Antibody variants against an HTH merR-type domain-containing protein

Our target is an HTH merR-type domain-containing protein from Chloroflexota: MPENSDGAWYIISVAAQRAEVHEQTLRHYERLGLIAPARKGNSPHSPRLYSDNDIERVIHIRSLMRDLGVNLAGVEAILHMKDRMERMQEELEQEMISLREQHASETRRLKDIIERLQRGSLS

We start from this antibody Fv, its heavy chain (HC) and light chain (LC) each numbered sequentially: VH: QVQLVQSGAEVKKPGASVKVSCKASGYTISDYLLNWMRQAPGQGLEWMGWIYGGIGRTTYADKFQGRVTFTLDTSISTAYMELSRLRSDDTAVYYCARADEPDYDYLAYWGQGTLVTVSS VL: DVVMTQSPLSLPVTLGQPASISCRSSQSLVEDDGPPYLHWYLQKPGQSPQLLIYLASKRASGVPDRFSGSGSGTDFTLKISRVEAEDVGVYYCMQTFQTPDTFGQGTKLEIK

This is the structural model for those sequences.
Amino acid sequence: MPENSDGAWYIISVAAQRAEVHEQTLRHYERLGLIAPARKGNSPHSPRLYSDNDIERVIHIRSLMRDLGVNLAGVEAILHMKDRMERMQEELEQEMISLREQHASETRRLKDIIERLQRGSLS
Amino acid sequence: QVQLVQSGAEVKKPGASVKVSCKASGYTISDYLLNWMRQAPGQGLEWMGWIYGGIGRTTYADKFQGRVTFTLDTSISTAYMELSRLRSDDTAVYYCARADEPDYDYLAYWGQGTLVTVSS
Amino acid sequence: DVVMTQSPLSLPVTLGQPASISCRSSQSLVEDDGPPYLHWYLQKPGQSPQLLIYLASKRASGVPDRFSGSGSGTDFTLKISRVEAEDVGVYYCMQTFQTPDTFGQGTKLEIK
Repeated sequence: MPENSDGAWYIISVAAQRAEVHEQTLRHYERLGLIAPARKGNSPHSPRLYSDNDIERVIHIRSLMRDLGVNLAGVEAILHMKDRMERMQEELEQEMISLREQHASETRRLKDIIERLQRGSLS
Repeated sequence: QVQLVQSGAEVKKPGASVKVSCKASGYTISDYLLNWMRQAPGQGLEWMGWIYGGIGRTTYADKFQGRVTFTLDTSISTAYMELSRLRSDDTAVYYCARADEPDYDYLAYWGQGTLVTVSS
Repeated sequence: DVVMTQSPLSLPVTLGQPASISCRSSQSLVEDDGPPYLHWYLQKPGQSPQLLIYLASKRASGVPDRFSGSGSGTDFTLKISRVEAEDVGVYYCMQTFQTPDTFGQGTKLEIK
């Protein structure tokens, strides 16, 4: 789908160069399900095309391995914990929104009560 | 120093299952694709699939899908290949093998082979 | 599946003479301008296979330089410049370009 995409697409040699890895590394990561490059055509024989996101993911995996001294199992554990943290953050944000809506509703209710009491005293 | 040592020869009846072990030394077994092949007597080599223990992934050749299971016990550095519903044409020498680098898929280190004979 | 076809299937050779083994794949084993995913193994009598050449042309560690590999796309060749007695066995090509990985039928090299 390169002709219909807003992003850039790269053949394996260019993607490997940009990610500073061997082509074999990209094939290894694809086999393991860590990246999923597109195909130029609809055939499994069509050349692989890598997106900027694929390249960024490879770079991220490699930097975690290098900087933290972990293997791919360690990287997978870290990414799983990151996903869990992101889900927790989303859940907390939803709770905050719900709480703000409850607060706003209660504030409106109290203001209505005050207005009714004030009108009754004027009467 | 990398070494793959397989379990001994087995004789099985049709319909049974066999479990071949492959004990790794000199490296961390979960860091590499561990491939399984077989070779029927007087015949060529046939790839069965691989296991990657680092993230728990397996791939099986379609011919064996549903009959073969690869597992890994990292605590004893041992991989297992289990083949069920055995037939006489499953008689073969079974091999485990891996590349010399983690990212590669050619087969630099091979086990010694395990003969599995299936006969009634 | 990628079909790998070797020729010849039987190769009698005089000691000290060159030998050449062909391997043809049913589809290209090259992604763009990259290395071919084609590997060569020798299985000596009574032994496990041993890697000779990987990525079509790279010699494995410990393999004598009388062994060389060449080819790209679908046609590959393994050459032995001077056959020695220890070279006897069955030679296999293997592709790892597309799952399932597949081997050629084997070429049995024998000394005349």

All the structures here are computer models, and every effect on binding is predicted from them rather than measured.

We begin with LC G34A, which ranks lower than the starting design, our reference. LC Gly34 lies in CDR-L1, just grazing the target's Glu23, and with alanine there the complex cannot be modelled reliably. The loop may need glycine's small size or backbone freedom, though so faint a contact cannot tell us.

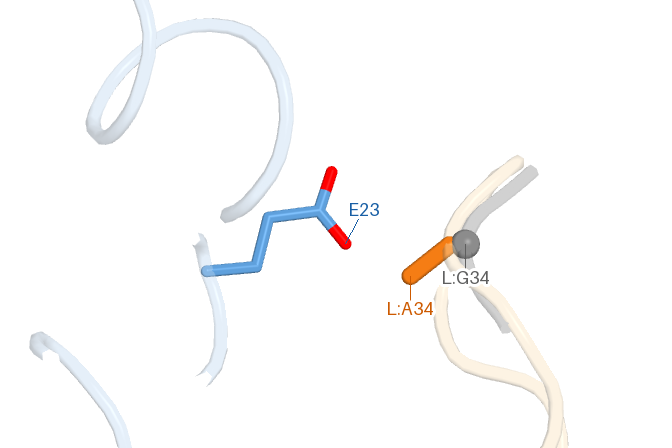
LC G34A beside target Glu23, with the old side chain in gray, the new one in orange and the target in blue. Each close-up shows one of several predicted models, with close polar atoms joined by dashes; the description keeps to bonds found in a majority of the models.

HC G54L + HC D105E + LC T96Y ranks far lower, and no dependable binding arrangement emerges. In the reference, HC Gly54 brushes target Ala73, HC Asp105 forms a salt bridge with target Arg31, and the backbone of LC Thr96 hydrogen-bonds to target Arg27. Every replacement is larger, so crowding is plausible, but we cannot single out one mutation.

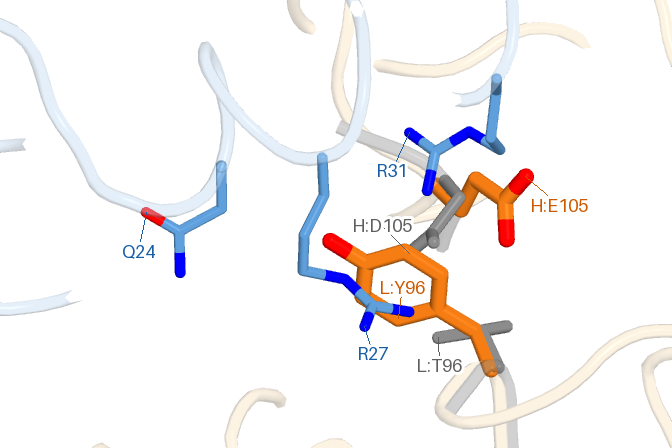
HC D105E and LC T96Y, overlaid on the reference pose, with target Gln24, Arg27 and Arg31.

With HC D31V + HC G54F + LC F97Q, the design again ranks far lower, and its position on the target is uncertain. Valine has no polar side chain to reproduce the hydrogen bond from HC Asp31, in CDR-H1, to target Asn71. Phenylalanine adds bulk beside target Ala73, and glutamine replaces LC Phe97, whose backbone bonds to target Arg27. Any of these could contribute.

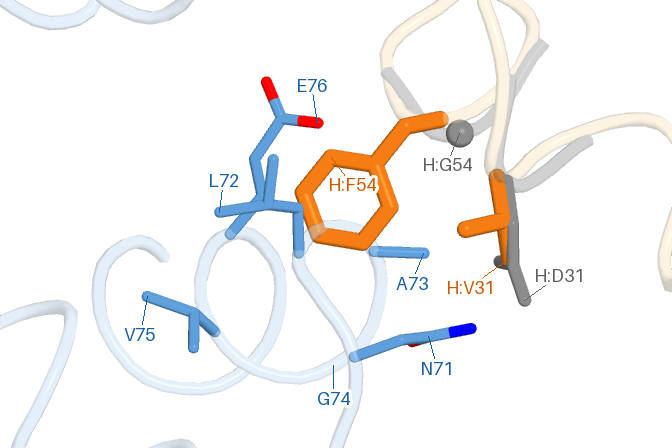
HC G54F and HC D31V, overlaid on the reference pose, with target residues Asn71 through Glu76.

Next comes HC I55L, in CDR-H2, and it ranks higher. Isoleucine rests against the target's Leu32, Leu72 and Glu76; leucine keeps those neighbors and also reaches Leu34 and Ala73. The two side chains are the same size, so moving the branch farther from the backbone probably gives a better fit to this largely hydrophobic patch. This variant becomes the reference.

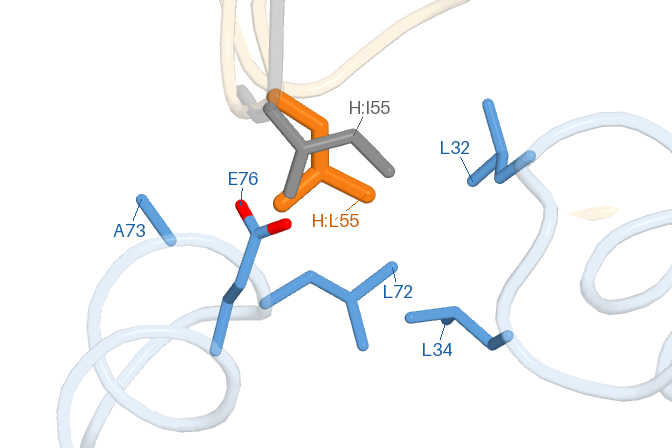
HC I55L among target Leu32, Leu34, Leu72, Ala73 and Glu76.

In CDR-H3, HC P102W ranks lower. Proline only skims target His28, whereas tryptophan lies against both His28 and Tyr29. The added contact does not explain the drop. Perhaps the loop benefits from proline's rigidity, or accommodates the large ring poorly. We keep the proline.

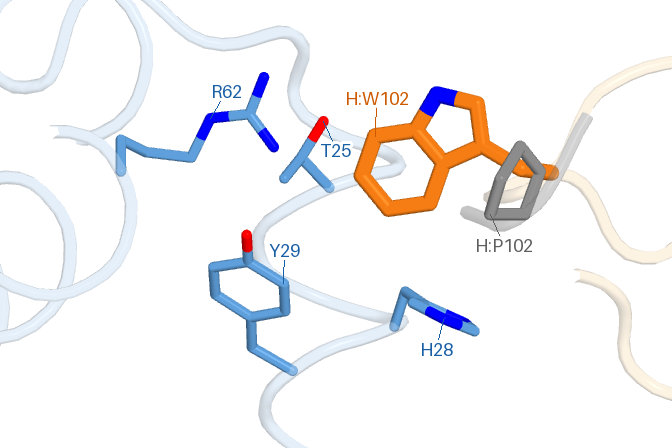
HC P102W with target Thr25, His28, Tyr29 and Arg62.

Back in CDR-H2, HC Y52M ranks far lower than the reference. HC Tyr52 nestles against the target's His28, Leu32 and Leu72, and the methionine variant yields no trustworthy complex. Methionine is hydrophobic too, but a flexible chain seems a poor substitute for a flat, rigid ring here.

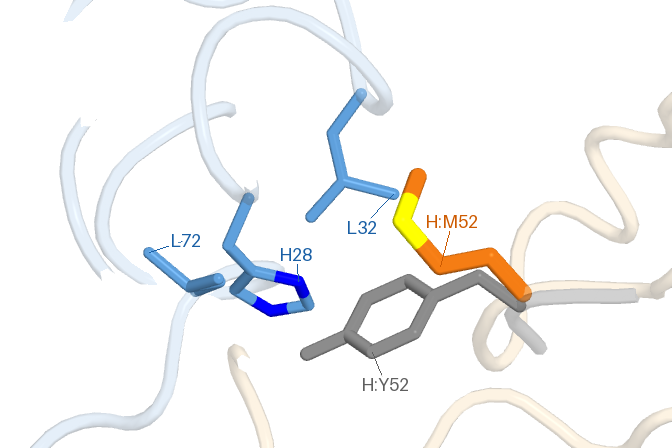
HC Y52M, overlaid on the reference pose, with target His28, Leu32 and Leu72.

Now take HC D103S + LC D32Y + LC Q98N, which ranks higher. In CDR-H3, serine gives up aspartate's contacts with target His22 and Thr25, including the hydrogen bond to Thr25, but retains His28 and a backbone bond to Arg31, and picks up Gln24. In CDR-L1, aspartate touched only target Ile11, while tyrosine spreads across Ile11, Pro47 and Leu49, a nonpolar surface that should suit a ring. In CDR-L3, the shorter asparagine trades a hydrogen bond to target His45 for bonds to Arg39 and the Pro44 backbone.

Elsewhere, LC Phe97 gains a backbone bond to target Arg48, while HC Leu33 loses target His28 and HC Tyr52 loses target Leu72. We cannot divide the credit, and all three mutations pass into the new reference.

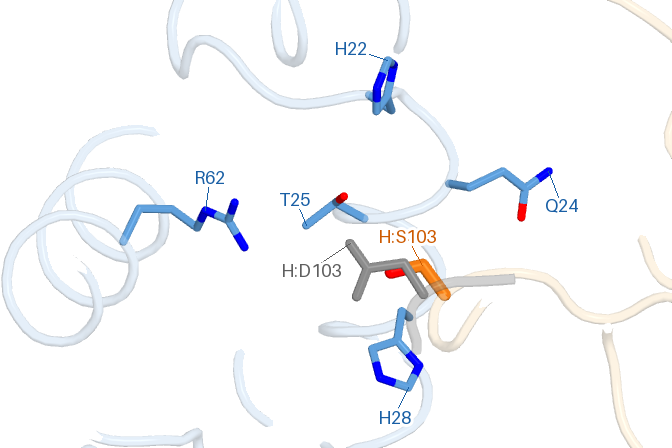
HC D103S with target His22, Gln24, Thr25, His28 and Arg62.

LC P35T, in CDR-L1, ranks higher still. Proline hardly reaches target Glu23 and cannot donate a hydrogen bond; threonine makes one, a likely reason for the gain. HC Tyr52 also recovers its contact with target Leu72, and LC Asp33 shifts from hydrogen bonding to packing against target Ser13. We carry the threonine forward.

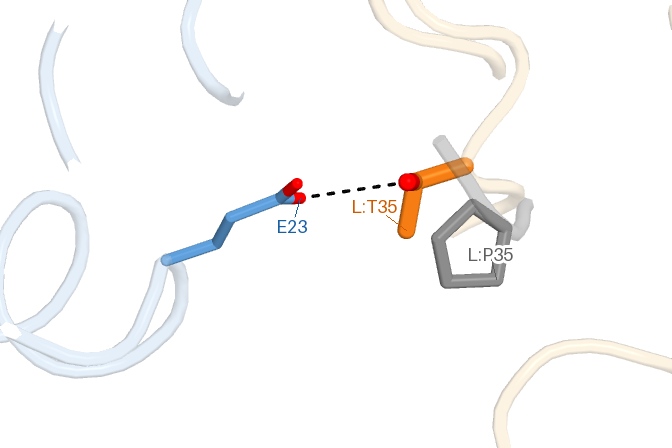
LC P35T beside target Glu23.

Against this updated reference, HC S103D + HC Y104L + LC Y32D ranks far lower. The restored HC Asp103 hydrogen-bonds to target Thr25 and, through its backbone, to Arg31, and HC Leu104 touches target Gln24 as tyrosine did. But LC Asp32 loses target Leu49, HC Tyr52 and Leu55 both lose target Leu72, and HC Asp105 no longer packs against target Arg31. Lost packing may outweigh the new contacts, though the mutations are not separated.

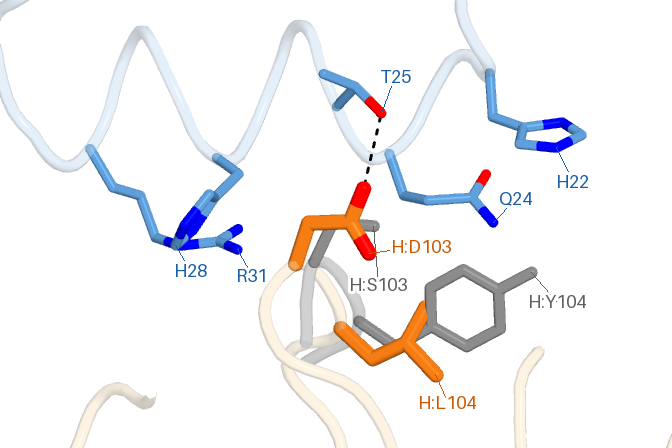
HC S103D and HC Y104L with target His22, Gln24, Thr25, His28 and Arg31.

The single CDR-L1 mutation LC D33G also ranks far lower. LC Asp33 sits close to the negatively charged target Glu23, so you might expect its removal to help. Yet it also leans on target Ile12 and Ser13, and glycine offers only a backbone bond to Ser13. Although LC Thr35 and Tyr37 gain bonds to target Glu23, contacts with target Pro44, Leu49 and Leu72 are lost elsewhere. Reduced packing and a looser loop may cost more than the charge relief returns.

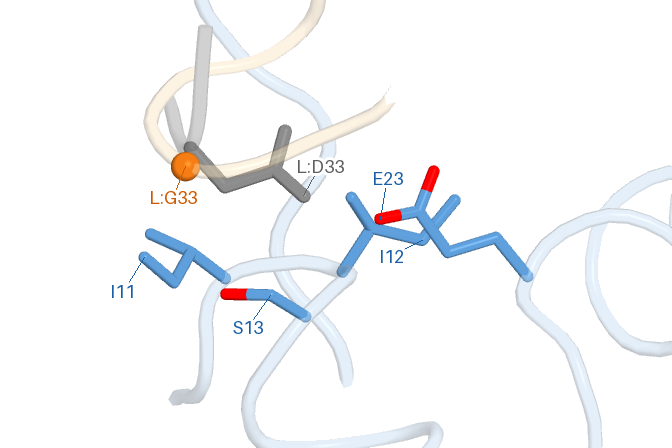
LC D33G with target Ile11, Ile12, Ser13 and Glu23.

In the same loop, LC E31M ranks far lower. The glutamate lies against target Ile12, Pro47 and Arg48, and holds Arg48 through both a salt bridge and a hydrogen bond to its backbone. Methionine has similar reach but no carboxylate, and the variant cannot be placed with confidence, which suggests that those polar interactions matter.

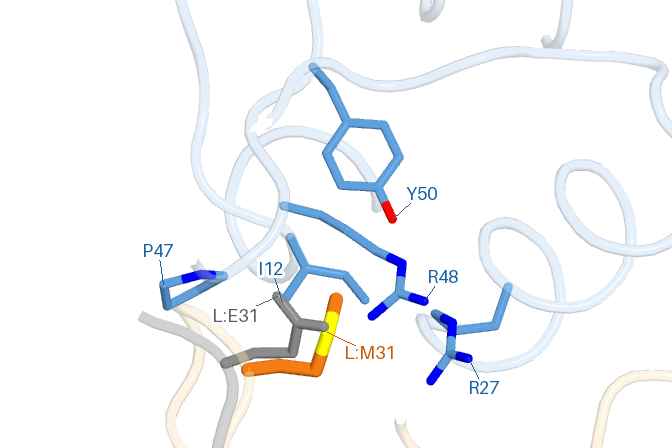
LC E31M, overlaid on the reference pose, with target Ile12, Arg27, Pro47, Arg48 and Tyr50.

What about HC G54F on its own? It ranks far lower, with no reliable model of the complex. This CDR-H2 glycine makes only glancing contact with target Ala73, yet replacing it with phenylalanine is enough for a large drop. Together with the earlier combinations carrying leucine or phenylalanine here, this points to limited room or a turn that needs glycine.

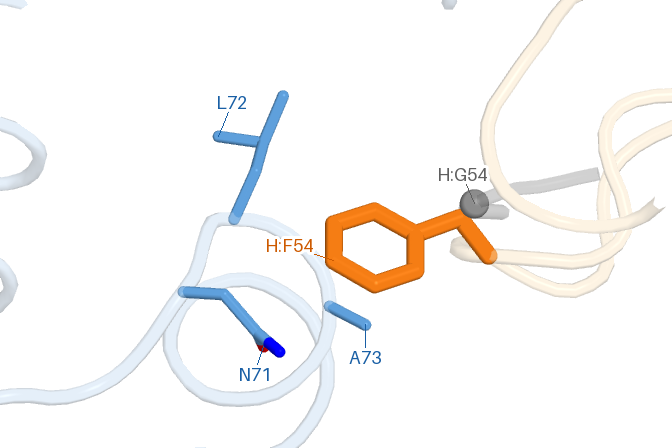
HC G54F with target Asn71, Leu72 and Ala73.

The combination HC R57N + LC D33L + LC F97D ranks far lower and leaves the binding geometry unresolved. In the reference, HC Arg57 bonds to the backbone of target Leu32 and pairs with Glu76, LC Asp33 meets target Ile12 and Ser13, and LC Phe97 covers target Pro47. The variant removes a positive charge and swaps a nonpolar ring for an acid, but each mutation's share is unknown.

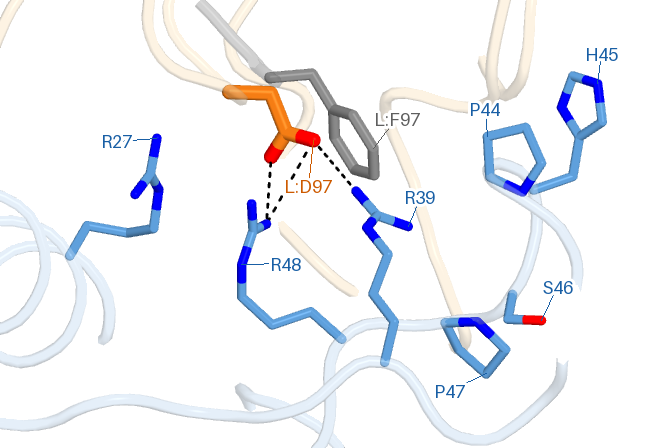
LC F97D with target Arg27, Arg39 and Pro44 through Arg48.

By itself, LC F97G in CDR-L3 ranks far lower. Its backbone hydrogen bonds to target Arg27 and Arg48 survive, but the packing against Pro47 disappears. Neighbors shift too: LC Glu31 gains a salt bridge to target Arg39 but loses Ile12, and LC Gln27 loses its bond to target Pro44. The ring appears to provide contact and help organize its surroundings.

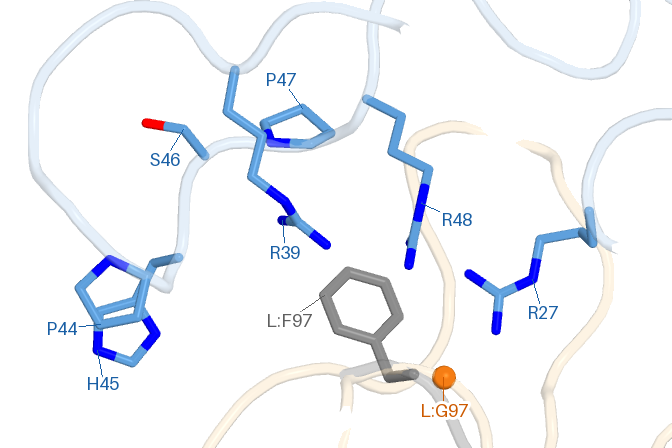
LC F97G with target Arg27, Arg39 and Pro44 through Arg48.

We see a far lower rank for HC R57L as well. Leucine's side chain can reproduce neither this CDR-H2 arginine's salt bridge to target Glu76 nor its hydrogen bond to the Leu32 backbone, and no convincing complex is predicted. Even beside a hydrophobic patch, this position seems to need a long, positively charged donor.

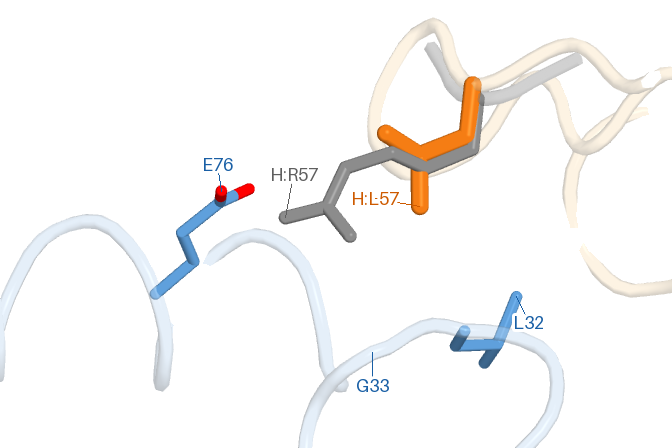
HC R57L, overlaid on the reference pose, with target Leu32, Gly33 and Glu76.

HC Y104I + LC F97G + LC N98Q ranks far lower, without a dependable placement on the target. It removes the rings that meet target Gln24 and Pro47, and lengthens the amide that bonds to target Arg39 and Pro44. LC F97G was costly alone and could account for the drop, so we learn little about the other two mutations.

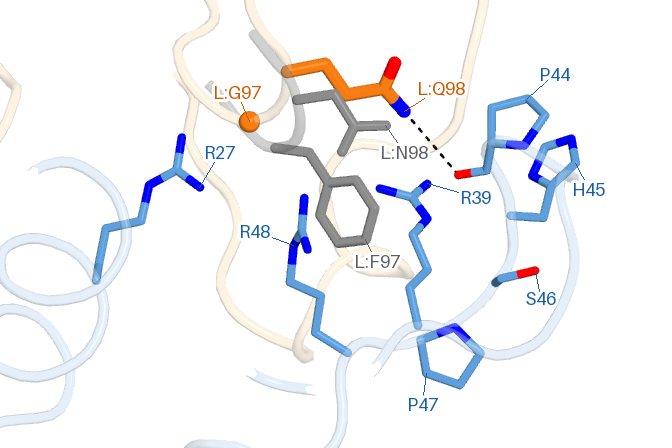
LC F97G and LC N98Q with target Arg27, Arg39 and Pro44 through Arg48.

The best design overall therefore carries HC I55L + HC D103S + LC D32Y + LC P35T + LC Q98N. It ranks far higher than the start, and its interface is predicted with moderate confidence.

Here is its sequence: VH: QVQLVQSGAEVKKPGASVKVSCKASGYTISDYLLNWMRQAPGQGLEWMGWIYGGLGRTTYADKFQGRVTFTLDTSISTAYMELSRLRSDDTAVYYCARADEPSYDYLAYWGQGTLVTVSS VL: DVVMTQSPLSLPVTLGQPASISCRSSQSLVEYDGTPYLHWYLQKPGQSPQLLIYLASKRASGVPDRFSGSGSGTDFTLKISRVEAEDVGVYYCMQTFNTPDTFGQGTKLEIK

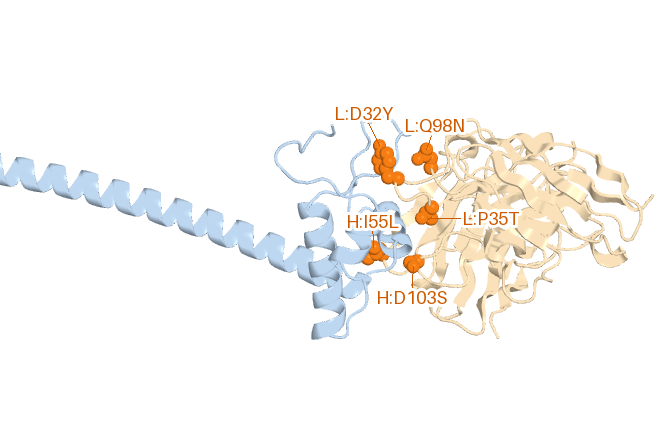
The whole final complex, with the target in pale blue, the binder in pale orange and the side chains that differ from the start as orange spheres.

So what does this target want from a binder? On the heavy chain, the predictions favor aromatic HC Trp50 and Tyr52, together with HC Leu55, against the target's hydrophobic patch around Leu32 and Leu72. Complementary charges flank that patch, with HC Arg57 facing target Glu76 and HC Asp105 facing target Arg31.

On the light chain, they favor an acid at LC Glu31 for target Arg48, a ring at LC Phe97 for target Pro47, and a small hydrogen-bond donor at LC Thr35 for target Glu23. The aromatic LC Tyr32, short amide LC Asn98 and small HC Ser103 are supported as a set.

The predictions argue against enlarging HC Gly54, HC Pro102 or LC Gly34, cutting LC Asp33 or Phe97 back to glycine, and exchanging HC Arg57 or LC Glu31 for nonpolar side chains. Overall, they favor matching shape and charge over simply adding bulk or contact.